# Swap by swap: a nanobody against an Alcaligenaceae cupin

The starting design was a nanobody (VHH) that sat against a cupin from Alcaligenaceae using all three CDRs and part of its framework.

Target sequence: MTIQKFAQLEVPGLLGEKEVHPGSLGDVKAETRSLDVTIANRPGCETGFWECTPGSFPRTIKSGEIMHILAGAGSFQPEDGDKVNFAAGDTLFFPADTRGLWEIRETVRKLYVMV

Starting nanobody: QVQLQESGGGLVQPGGSLTLSCAASGYTPNFDIAGWFRQAPGKENEGVAAIFRYSGFRTYADSVKGRFTISRDNAKDTVYLRMNSLKPEDTAIYYCASWDDRRDGSSYYIYWGQGTQVTVSS

This is the structural model for those sequences.
């Protein structure tokens, strides 16, 4: 088993091919790239890095998720409750079955852990 | 296998109204999000509106807010787009889709309809 290290300057070069987020609203297409990280002996642990360019899209966070914002800025408008603004350095803890609207204003990179 | 079929498109004058329907046939998986997309001539496709199955929460592109209403009849497996105050800029092929976003920014399964033409001109 090997400790995996990801220097943040290297992460953009390790991300997969870009995709348009299927729920992108309007003529601004949010484009995503991700890198899934496999932790040995923990096959159920879904974690990795994600980048998203500016845009808006609906999202269901089914299993719950921890997100640490490494770069960028945006907001999440939950279906019930106040808008949550975030920027680099923030950490977001989403309960399971959270639904709402992402609004990415500056390209976001995050570490995510699905829980 | 699920299939999505749009209907209700046509030719309408500026300021007019249309209602699009998207009927699912076959087995309908438990997808949380349904939406409408459009592709105008010479442009890339764009998301118009989306609705959450469980909550009914609705979201819209800025260009259509206040003019378009998405709705859903779960008993009929049908999603609607009521379009009012239509403008020439709304001319496009309109597609419905249904998906489940199981990962950050990635859809696990996406089902697309075949499209219906909406033309807004005098």
């Amino acid at each position: 088993m090997t400790i995996q290290k990801f220097a943040q300057l290297e992460v953009p070069g390790l991300l997969g091919e870009k995709e348009v987020h299927p729920g992108s609203l309007g003529d601004v297409k949010a484009e995503t790239r991700s890198l899934d990280v496999t932790i040995a002996n923990r096959p159920g642990c879904e974690t990795g890095f994600w980048e998203c360019t500016p845009g808006s899209f609906p999202r269901t966070i089914k299993s719950g998720e921890i997100m640490h914002i490494l770069a960028g800025a945006g907001s999440f408008q939950p279906e019930d409750g106040d808008k949550v603004n975030f920027a680099a350095g923030d950490t977001l803890f989403f309960p399971a079955d959270t639904r709402g609207l992402w609004e990415i204003r500056e390209t976001v990179r995050k570490l995510y852990v699905m829980v | 296998q699920v299939q999505l079929q749009e209907s209700g498109g046509g030719l309408v004058q500026p300021g007019g109204s249309l209602t699009l329907s998207c009927a699912a046939s076959g087995y309908t998986p438990n997808f949380d999000i349904a939406g409408w997309f459009r592709q105008a001539p010479g442009k890339e496709n764009e998301g118009v509106a989306a609705i959450f199955r469980y909550s009914g929460f609705r979201t819209y592109a800025d260009s259509v807010k206040g003019r378009f209403t998405i709705s859903r009849d779960n008993a009929k497996d049908t999603v609607y787009l009521r379009m009012n105050s239509l403008k020439p800029e709304d001319t496009a092929i309109y597609y419905c889709a249904s998906w489940d976003d199981r990962r950050d920014g990635s859809s696990y399964y996406i089902y697309w309809g075949q499209g219906t033409q909406v033309t807004v001109s005098s």

Numbering runs sequentially along each chain, without an antibody scheme. In CDR1, binder Asp32 paired with target Arg99, and binder Ile33 leaned on target Pro58. In CDR2, binder Phe52 covered target Pro58, Arg59 and Arg99. CDR3 supplied several salt bridges, while the framework lay along the target loop from Pro22 to Gly26.

All structures and outcomes here were computed, and none was confirmed by experiment.

## Trial 1: G105Q

The CDR3 swap G105Q left predicted affinity about the same. Binder Gly105 had only grazed target Thr32 and Trp50, and the glutamine merely brushed target Asp36. The added side chain apparently found no useful partner, and the starting design remained the current lead.

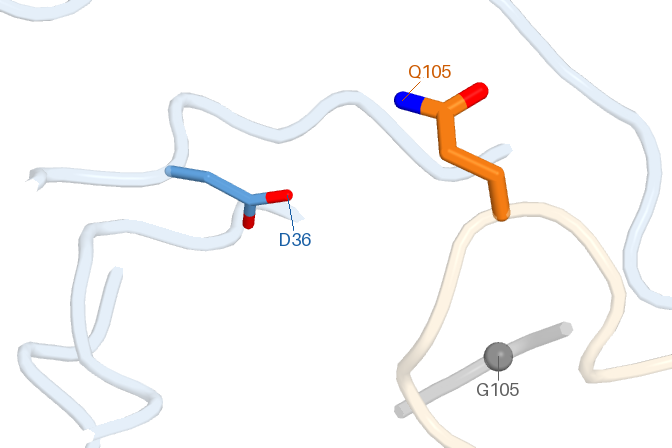
G105Q near target Asp36, with the old binder laid onto the new pose, the old residue in gray, the new in orange and the target in blue. Each close-up shows one of several predicted models, with close polar atoms joined by dashes; the text follows the consensus of the predictions, so the two can differ.

## Trial 2: F52E+F57D

With F52E+F57D in CDR2, predicted affinity decreased sharply. Binder Phe52 had rested on target Pro58, Arg59 and Arg99, and binder Phe57 on target Glu79 and Gly100. With both rings replaced by acids, the nanobody could not be placed reliably. Lost packing and repulsion from target Glu79 are plausible causes, but neither swap can be blamed alone.

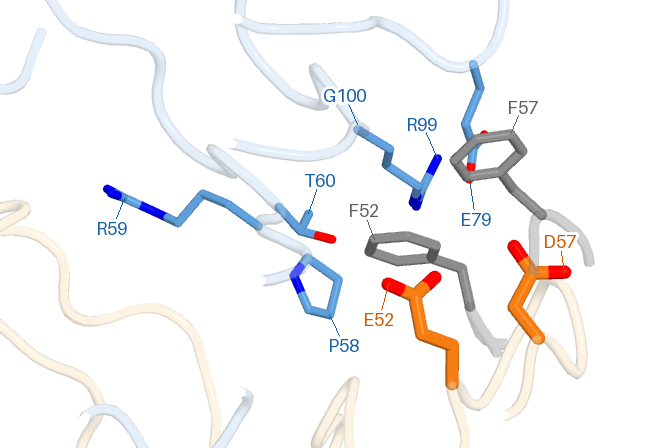
F52E+F57D with target Pro58, Arg59, Glu79, Arg99 and Gly100.

## Trial 3: R103Y+S106N

R103Y+S106N, both in CDR3, made no real difference to predicted affinity. Binder Arg103 gave up its salt bridge to target Asp36, and the tyrosine only skimmed target Glu19, Thr32, Ser34 and Trp50. Binder residue 106 hardly reached target Glu19 in either form. The bridge seemed dispensable, and the pair was not kept.

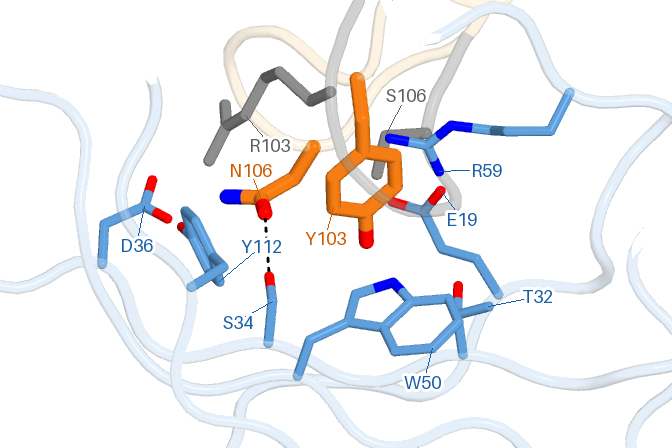
R103Y+S106N with target Glu19, Thr32, Ser34, Asp36 and Trp50.

## Trial 4: F57W

F57W in CDR2 increased predicted affinity. Binder Phe57 had lain against target Glu79 and Gly100; tryptophan kept both and also reached target Gln77 and Leu101. The larger ring system probably covered this patch more completely. This design became the current lead.

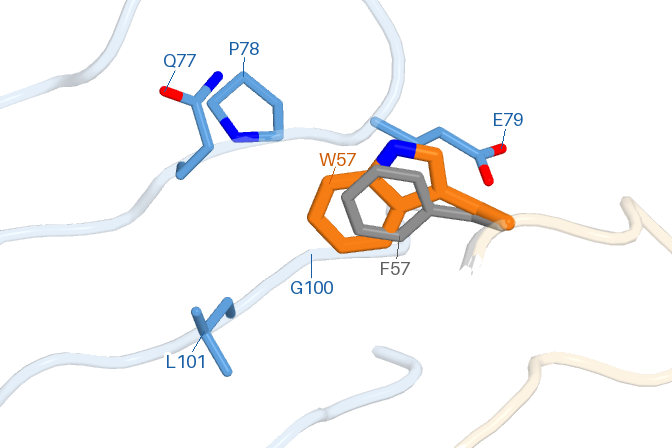
F57W with target Gln77, Pro78, Glu79, Gly100 and Leu101.

## Trial 5: I33D

The CDR1 swap I33D brought a large decrease in predicted affinity. Binder Ile33 had nestled against target Pro58 and Arg59, whereas aspartate made only faint contact with target Thr60. Neighbouring binder Asp32 traded its bonds to target Thr60 and Arg99 for a salt bridge with target Lys62, and binder Trp57 left target Gln77. A charge in this partly nonpolar spot seems to have unsettled the surrounding interface.

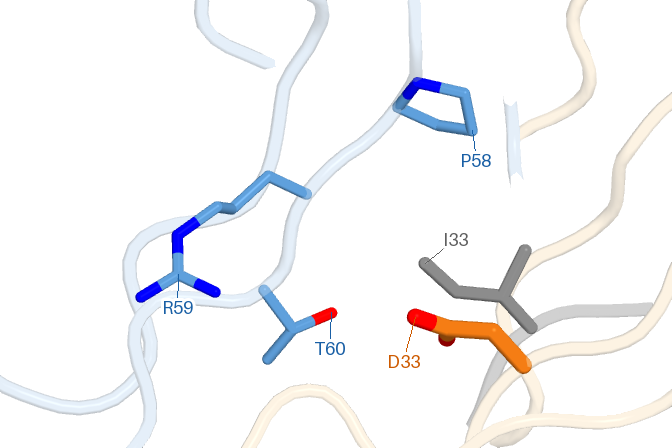
I33D with target Pro58, Arg59 and Thr60.

## Trial 6: D104L+S107Q

After D104L+S107Q in CDR3, predicted affinity held steady, and the current lead stayed. Binder Leu104 still touched target Trp50 but lacked the aspartate's salt bridges to target Arg59 and Lys110. Binder Gln107 rested on target Glu19 where serine had hydrogen-bonded, and binder Arg103 lost its bridge to target Asp36. Removing an acid from beside target Glu65 may have offset these losses.

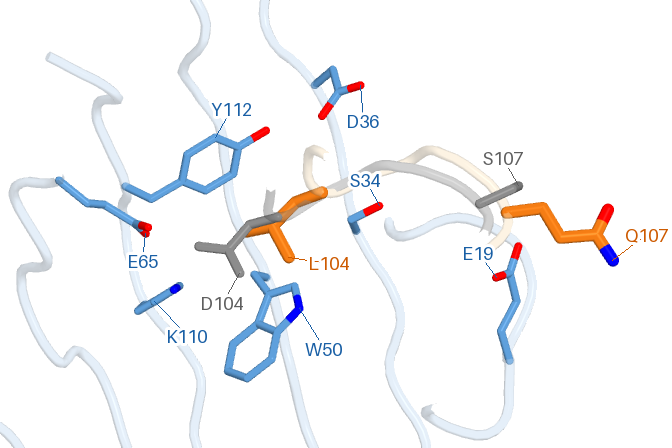
D104L+S107Q with target Glu19, Asp36, Trp50, Glu65 and Lys110.

## Trial 7: D104G

D104G removed that CDR3 side chain altogether, with little effect on predicted affinity. Its salt bridges, packing and nearby like charge all went. Instead, the backbone of binder Arg103, Gly104 and Gly105 hydrogen-bonded to target Tyr112, Lys110 and Trp50, respectively. A more flexible loop may have compensated through its main chain. The swap was not kept.

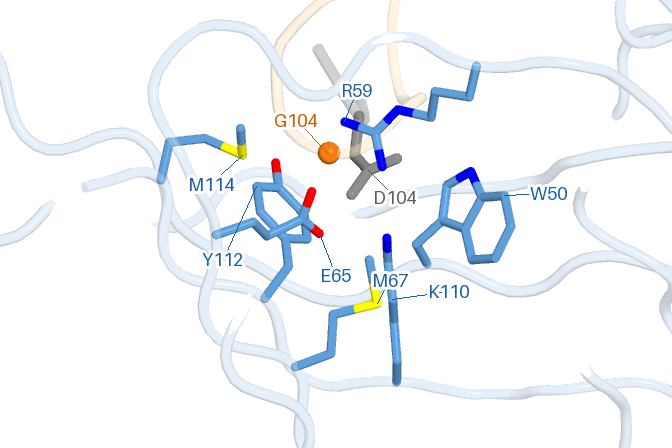
D104G with target Trp50, Arg59, Glu65, Lys110 and Tyr112.

## Trial 8: A50Y

A50Y in CDR2 decreased predicted affinity. Binder Ala50 had scarcely met target Pro58. Tyrosine pressed against target Gly23, Leu25 and Pro58 and hydrogen-bonded to the backbone of target Gly23 and Ser24. Binder Tyr108 also gained a bond to target His21, while binder Trp99 lost target Gly23. Crowding is possible, but these mostly attractive contacts do not explain the result.

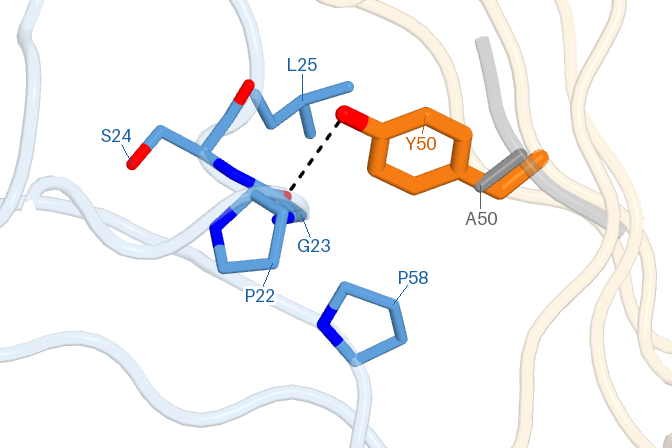
A50Y with target Pro22, Gly23, Ser24, Leu25 and Pro58.

## Trial 9: D101W

When D101W was made in CDR3, predicted affinity decreased. Binder Asp101 had sat against target Arg59. Tryptophan kept that contact and added target His21, which binder Tyr108 then lost. The bulky ring may have displaced another part of its own loop, while also removing a negative charge from beside the target arginine.

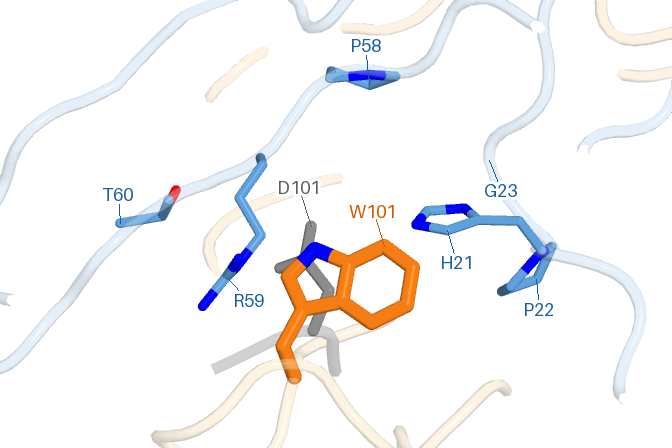
D101W with target His21, Pro22, Arg59 and Thr60.

## Trial 10: F52Y

F52Y added a hydroxyl in CDR2, and predicted affinity decreased. Binder Phe52 had fitted against target Pro58, Arg59, Arg99 and Gly100. Tyrosine still lay on target Pro58 and Arg99 but met the other two through hydrogen bonds to their backbone. Binder Asp101 and Arg102 gained bonds to target Thr60 and Arg59, respectively. The new bonds perhaps failed to repay the lost packing and the cost of stripping water from the hydroxyl.

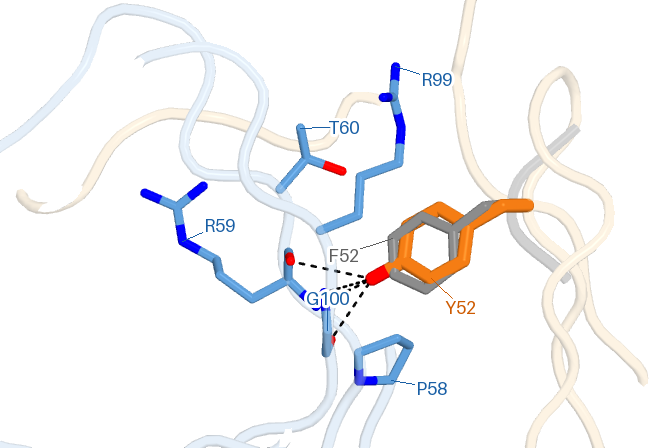
F52Y with target Pro58, Arg59, Thr60, Arg99 and Gly100.

## Trial 11: S55E

S55E in CDR2 caused a steep decrease in predicted affinity. Binder Ser55 had hydrogen-bonded to target Glu79. Glutamate formed a salt bridge with target Arg99 but put its negative charge right against Glu79. Binder Asp32 also lost its bond to target Thr60, and binder Trp57 slipped off target Gln77. Repulsion and extra bulk probably outweighed the new bridge.

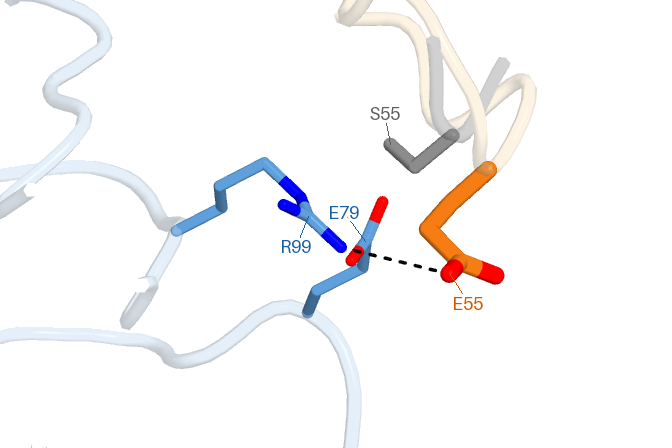
S55E with target Glu79 and Arg99.

## Trial 12: Y54R+Y108P

With Y54R+Y108P, in CDR2 and CDR3, predicted affinity increased. Binder Tyr54 had lightly brushed target Arg99, and arginine placed a like charge near it. Binder Tyr108 had covered target His21 and Pro22, while proline kept only Pro22.

Those local changes do not explain the gain, which may have come from the interface resettling. Binder Asp101 gained hydrogen bonds to target Thr60 and Lys62, and binder Phe37 reached target Gly23, although binder Asp32, Ile33 and Arg103 each lost an interaction. Both swaps entered the current lead, their separate effects unknown.

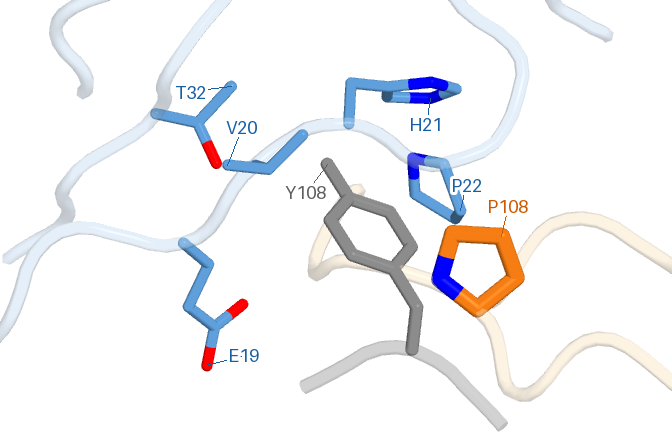
Y108P with target Glu19, Val20, His21 and Pro22.

## Trial 13: G105Q+S107L

The CDR3 pair G105Q+S107L increased predicted affinity and joined the current lead. Binder Gly105 had hardly touched target Trp50 and Arg59; glutamine now lay against target Trp50 and Tyr112 and hydrogen-bonded to target Glu65 and Lys110. An amide suits such a site because it both donates and accepts hydrogen bonds.

Binder Leu107 exchanged serine's hydrogen bonds to target Glu19 for broader packing across target Glu19, His21 and Pro22, and the backbone of binder Asp104 bonded to target Arg59. G105Q alone had done little in trial 1, so either the leucine drove the gain or the glutamine needed its changed surroundings.

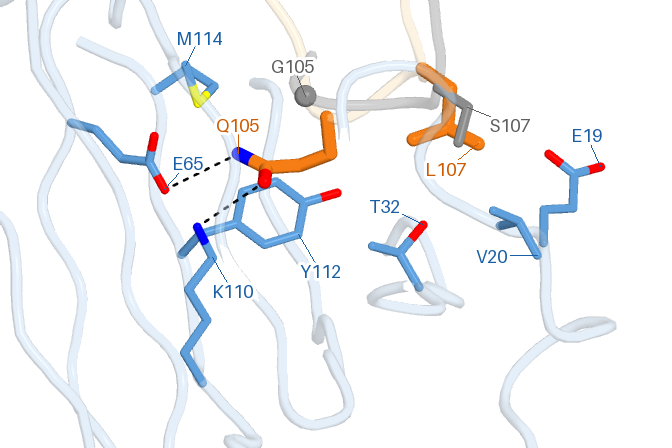
G105Q+S107L with target Glu19, Glu65, Lys110 and Tyr112.

## Trial 14: F52H+I110H

F52H+I110H, in CDR2 and CDR3, decreased predicted affinity by a wide margin. Binder His52 kept target Arg99 and hydrogen-bonded to target Thr60, but lost phenylalanine's packing against target Pro58, Arg59 and Gly100. Binder His110 touched target Pro22, as isoleucine had. Elsewhere, binder Ile33 and Phe37 gained contacts while binder Trp57, Thr59 and Asp101 lost some. The smaller, more polar ring at binder position 52 is the likelier cause, though it was not tested alone.

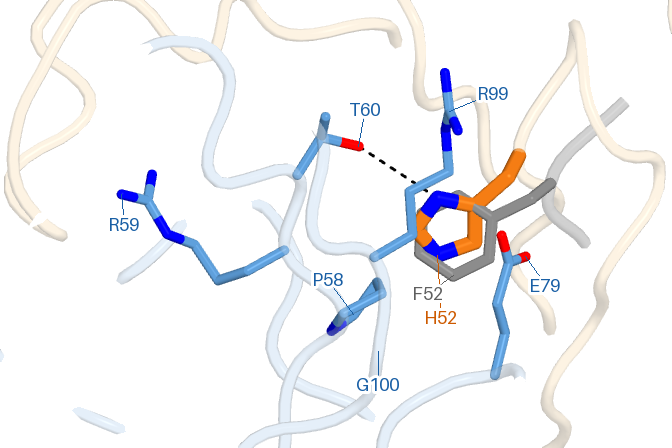
F52H with target Pro58, Arg59, Thr60, Arg99 and Gly100.

## Trial 15: D104N+I110L

Following D104N+I110L in CDR3, predicted affinity was essentially unchanged, so neither swap was kept. Binder Asn104 retained the backbone bond to target Arg59 and removed a like charge near target Glu46. Binder Leu110 took over isoleucine's contact with target Pro22, while binder Asp32 lost its bridge to target Arg99. Both replacements seemingly did much the same job as the originals.

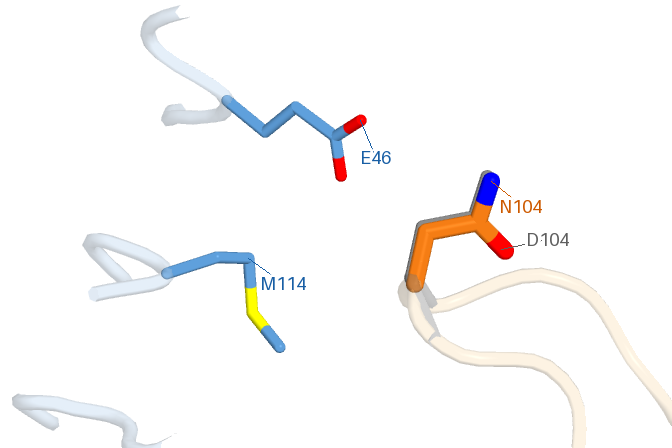
D104N with target Glu46 and Met114.

## Trial 16: Q105E

Q105E in CDR3 left predicted affinity level with the current lead. Like glutamine, binder Glu105 lay on target Trp50 and Tyr112. It added target Met114 and salt bridges to target Arg59 and Lys110, but faced target Glu65 as a like charge where the amide had hydrogen-bonded. Binder Asp101 also lost its bridge to target Arg59. Gains and costs plausibly cancelled, and glutamine stayed.

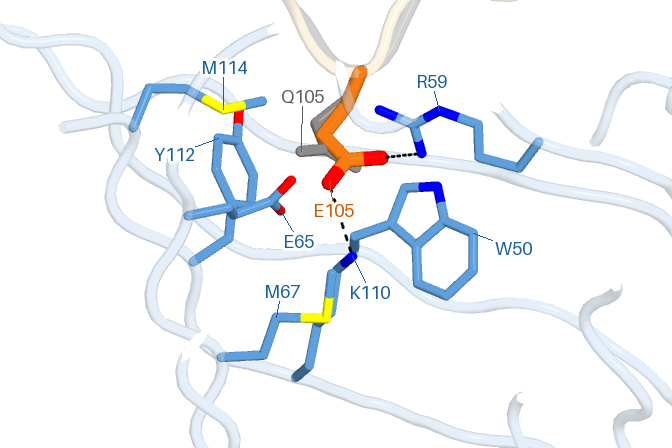
Q105E with target Trp50, Arg59, Glu65, Lys110, Tyr112 and Met114.

## Trial 17: Q105H

Q105H produced no appreciable shift in predicted affinity. Binder His105 reproduced glutamine's packing against target Trp50 and Tyr112 and its hydrogen bonds to target Glu65 and Lys110, and also leaned on that lysine. Histidine can likewise donate and accept, which probably made it an even substitute. The current lead was retained.

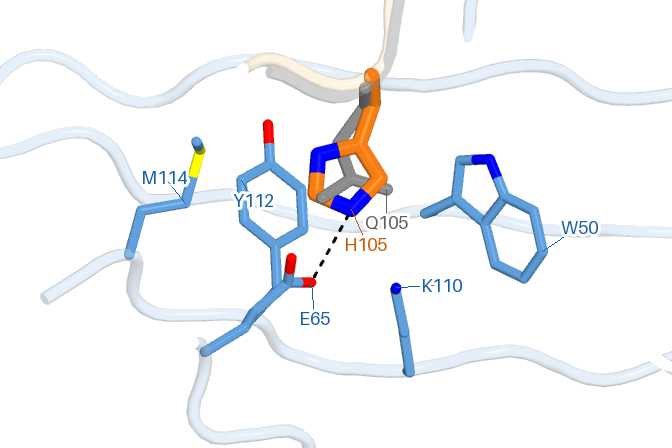
Q105H with target Trp50, Glu65, Lys110 and Tyr112.

## The resulting design

The best design came from trial 13 and carried Y54R+F57W+G105Q+S107L+Y108P. Its predicted affinity was far higher than that of the starting design, and its interface was modelled with confidence.

Final nanobody: QVQLQESGGGLVQPGGSLTLSCAASGYTPNFDIAGWFRQAPGKENEGVAAIFRRSGWRTYADSVKGRFTISRDNAKDTVYLRMNSLKPEDTAIYYCASWDDRRDQSLPYIYWGQGTQVTVSS

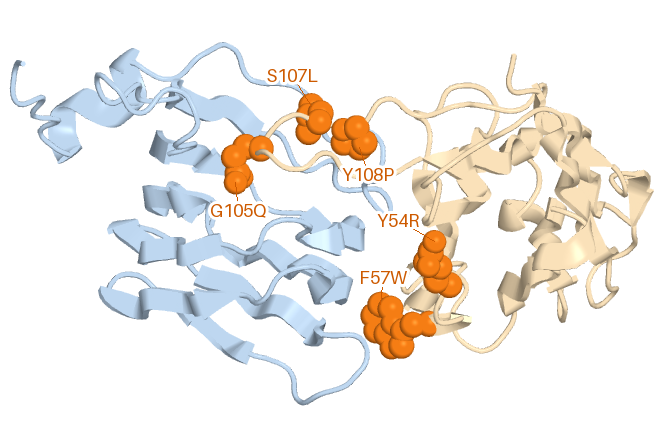
The whole final complex, with the target in pale blue, the binder in pale orange and the side chains that differ from the start as orange spheres.

## What this target wants from a binder

The predictions favor aromatic packing from CDR2: phenylalanine at binder position 52, against target Pro58, Arg59, Arg99 and Gly100, and tryptophan at binder 57, across target Gln77, Glu79, Gly100 and Leu101. Between them, a small neutral hydrogen-bond donor such as binder Ser55 suits target Glu79.

In CDR3, they favor nonpolar residues at binder 107, 108 and 110 around target Pro22, next to the framework's hold on the same loop, though this evidence comes from paired swaps. Binder 105 accepts glutamine, histidine or glutamate, each able to lie on target Trp50 and Tyr112 while engaging target Lys110. Binder Asp101 is best kept beside target Arg59, whereas binder 104 tolerates varied side chains.

The predictions argue against acids at binder 33 and 55, more polar replacements for binder Phe52, and bulky rings at binder 50 and 101. On this surface, an extra hydrogen bond or salt bridge is not expected to help if it costs established packing.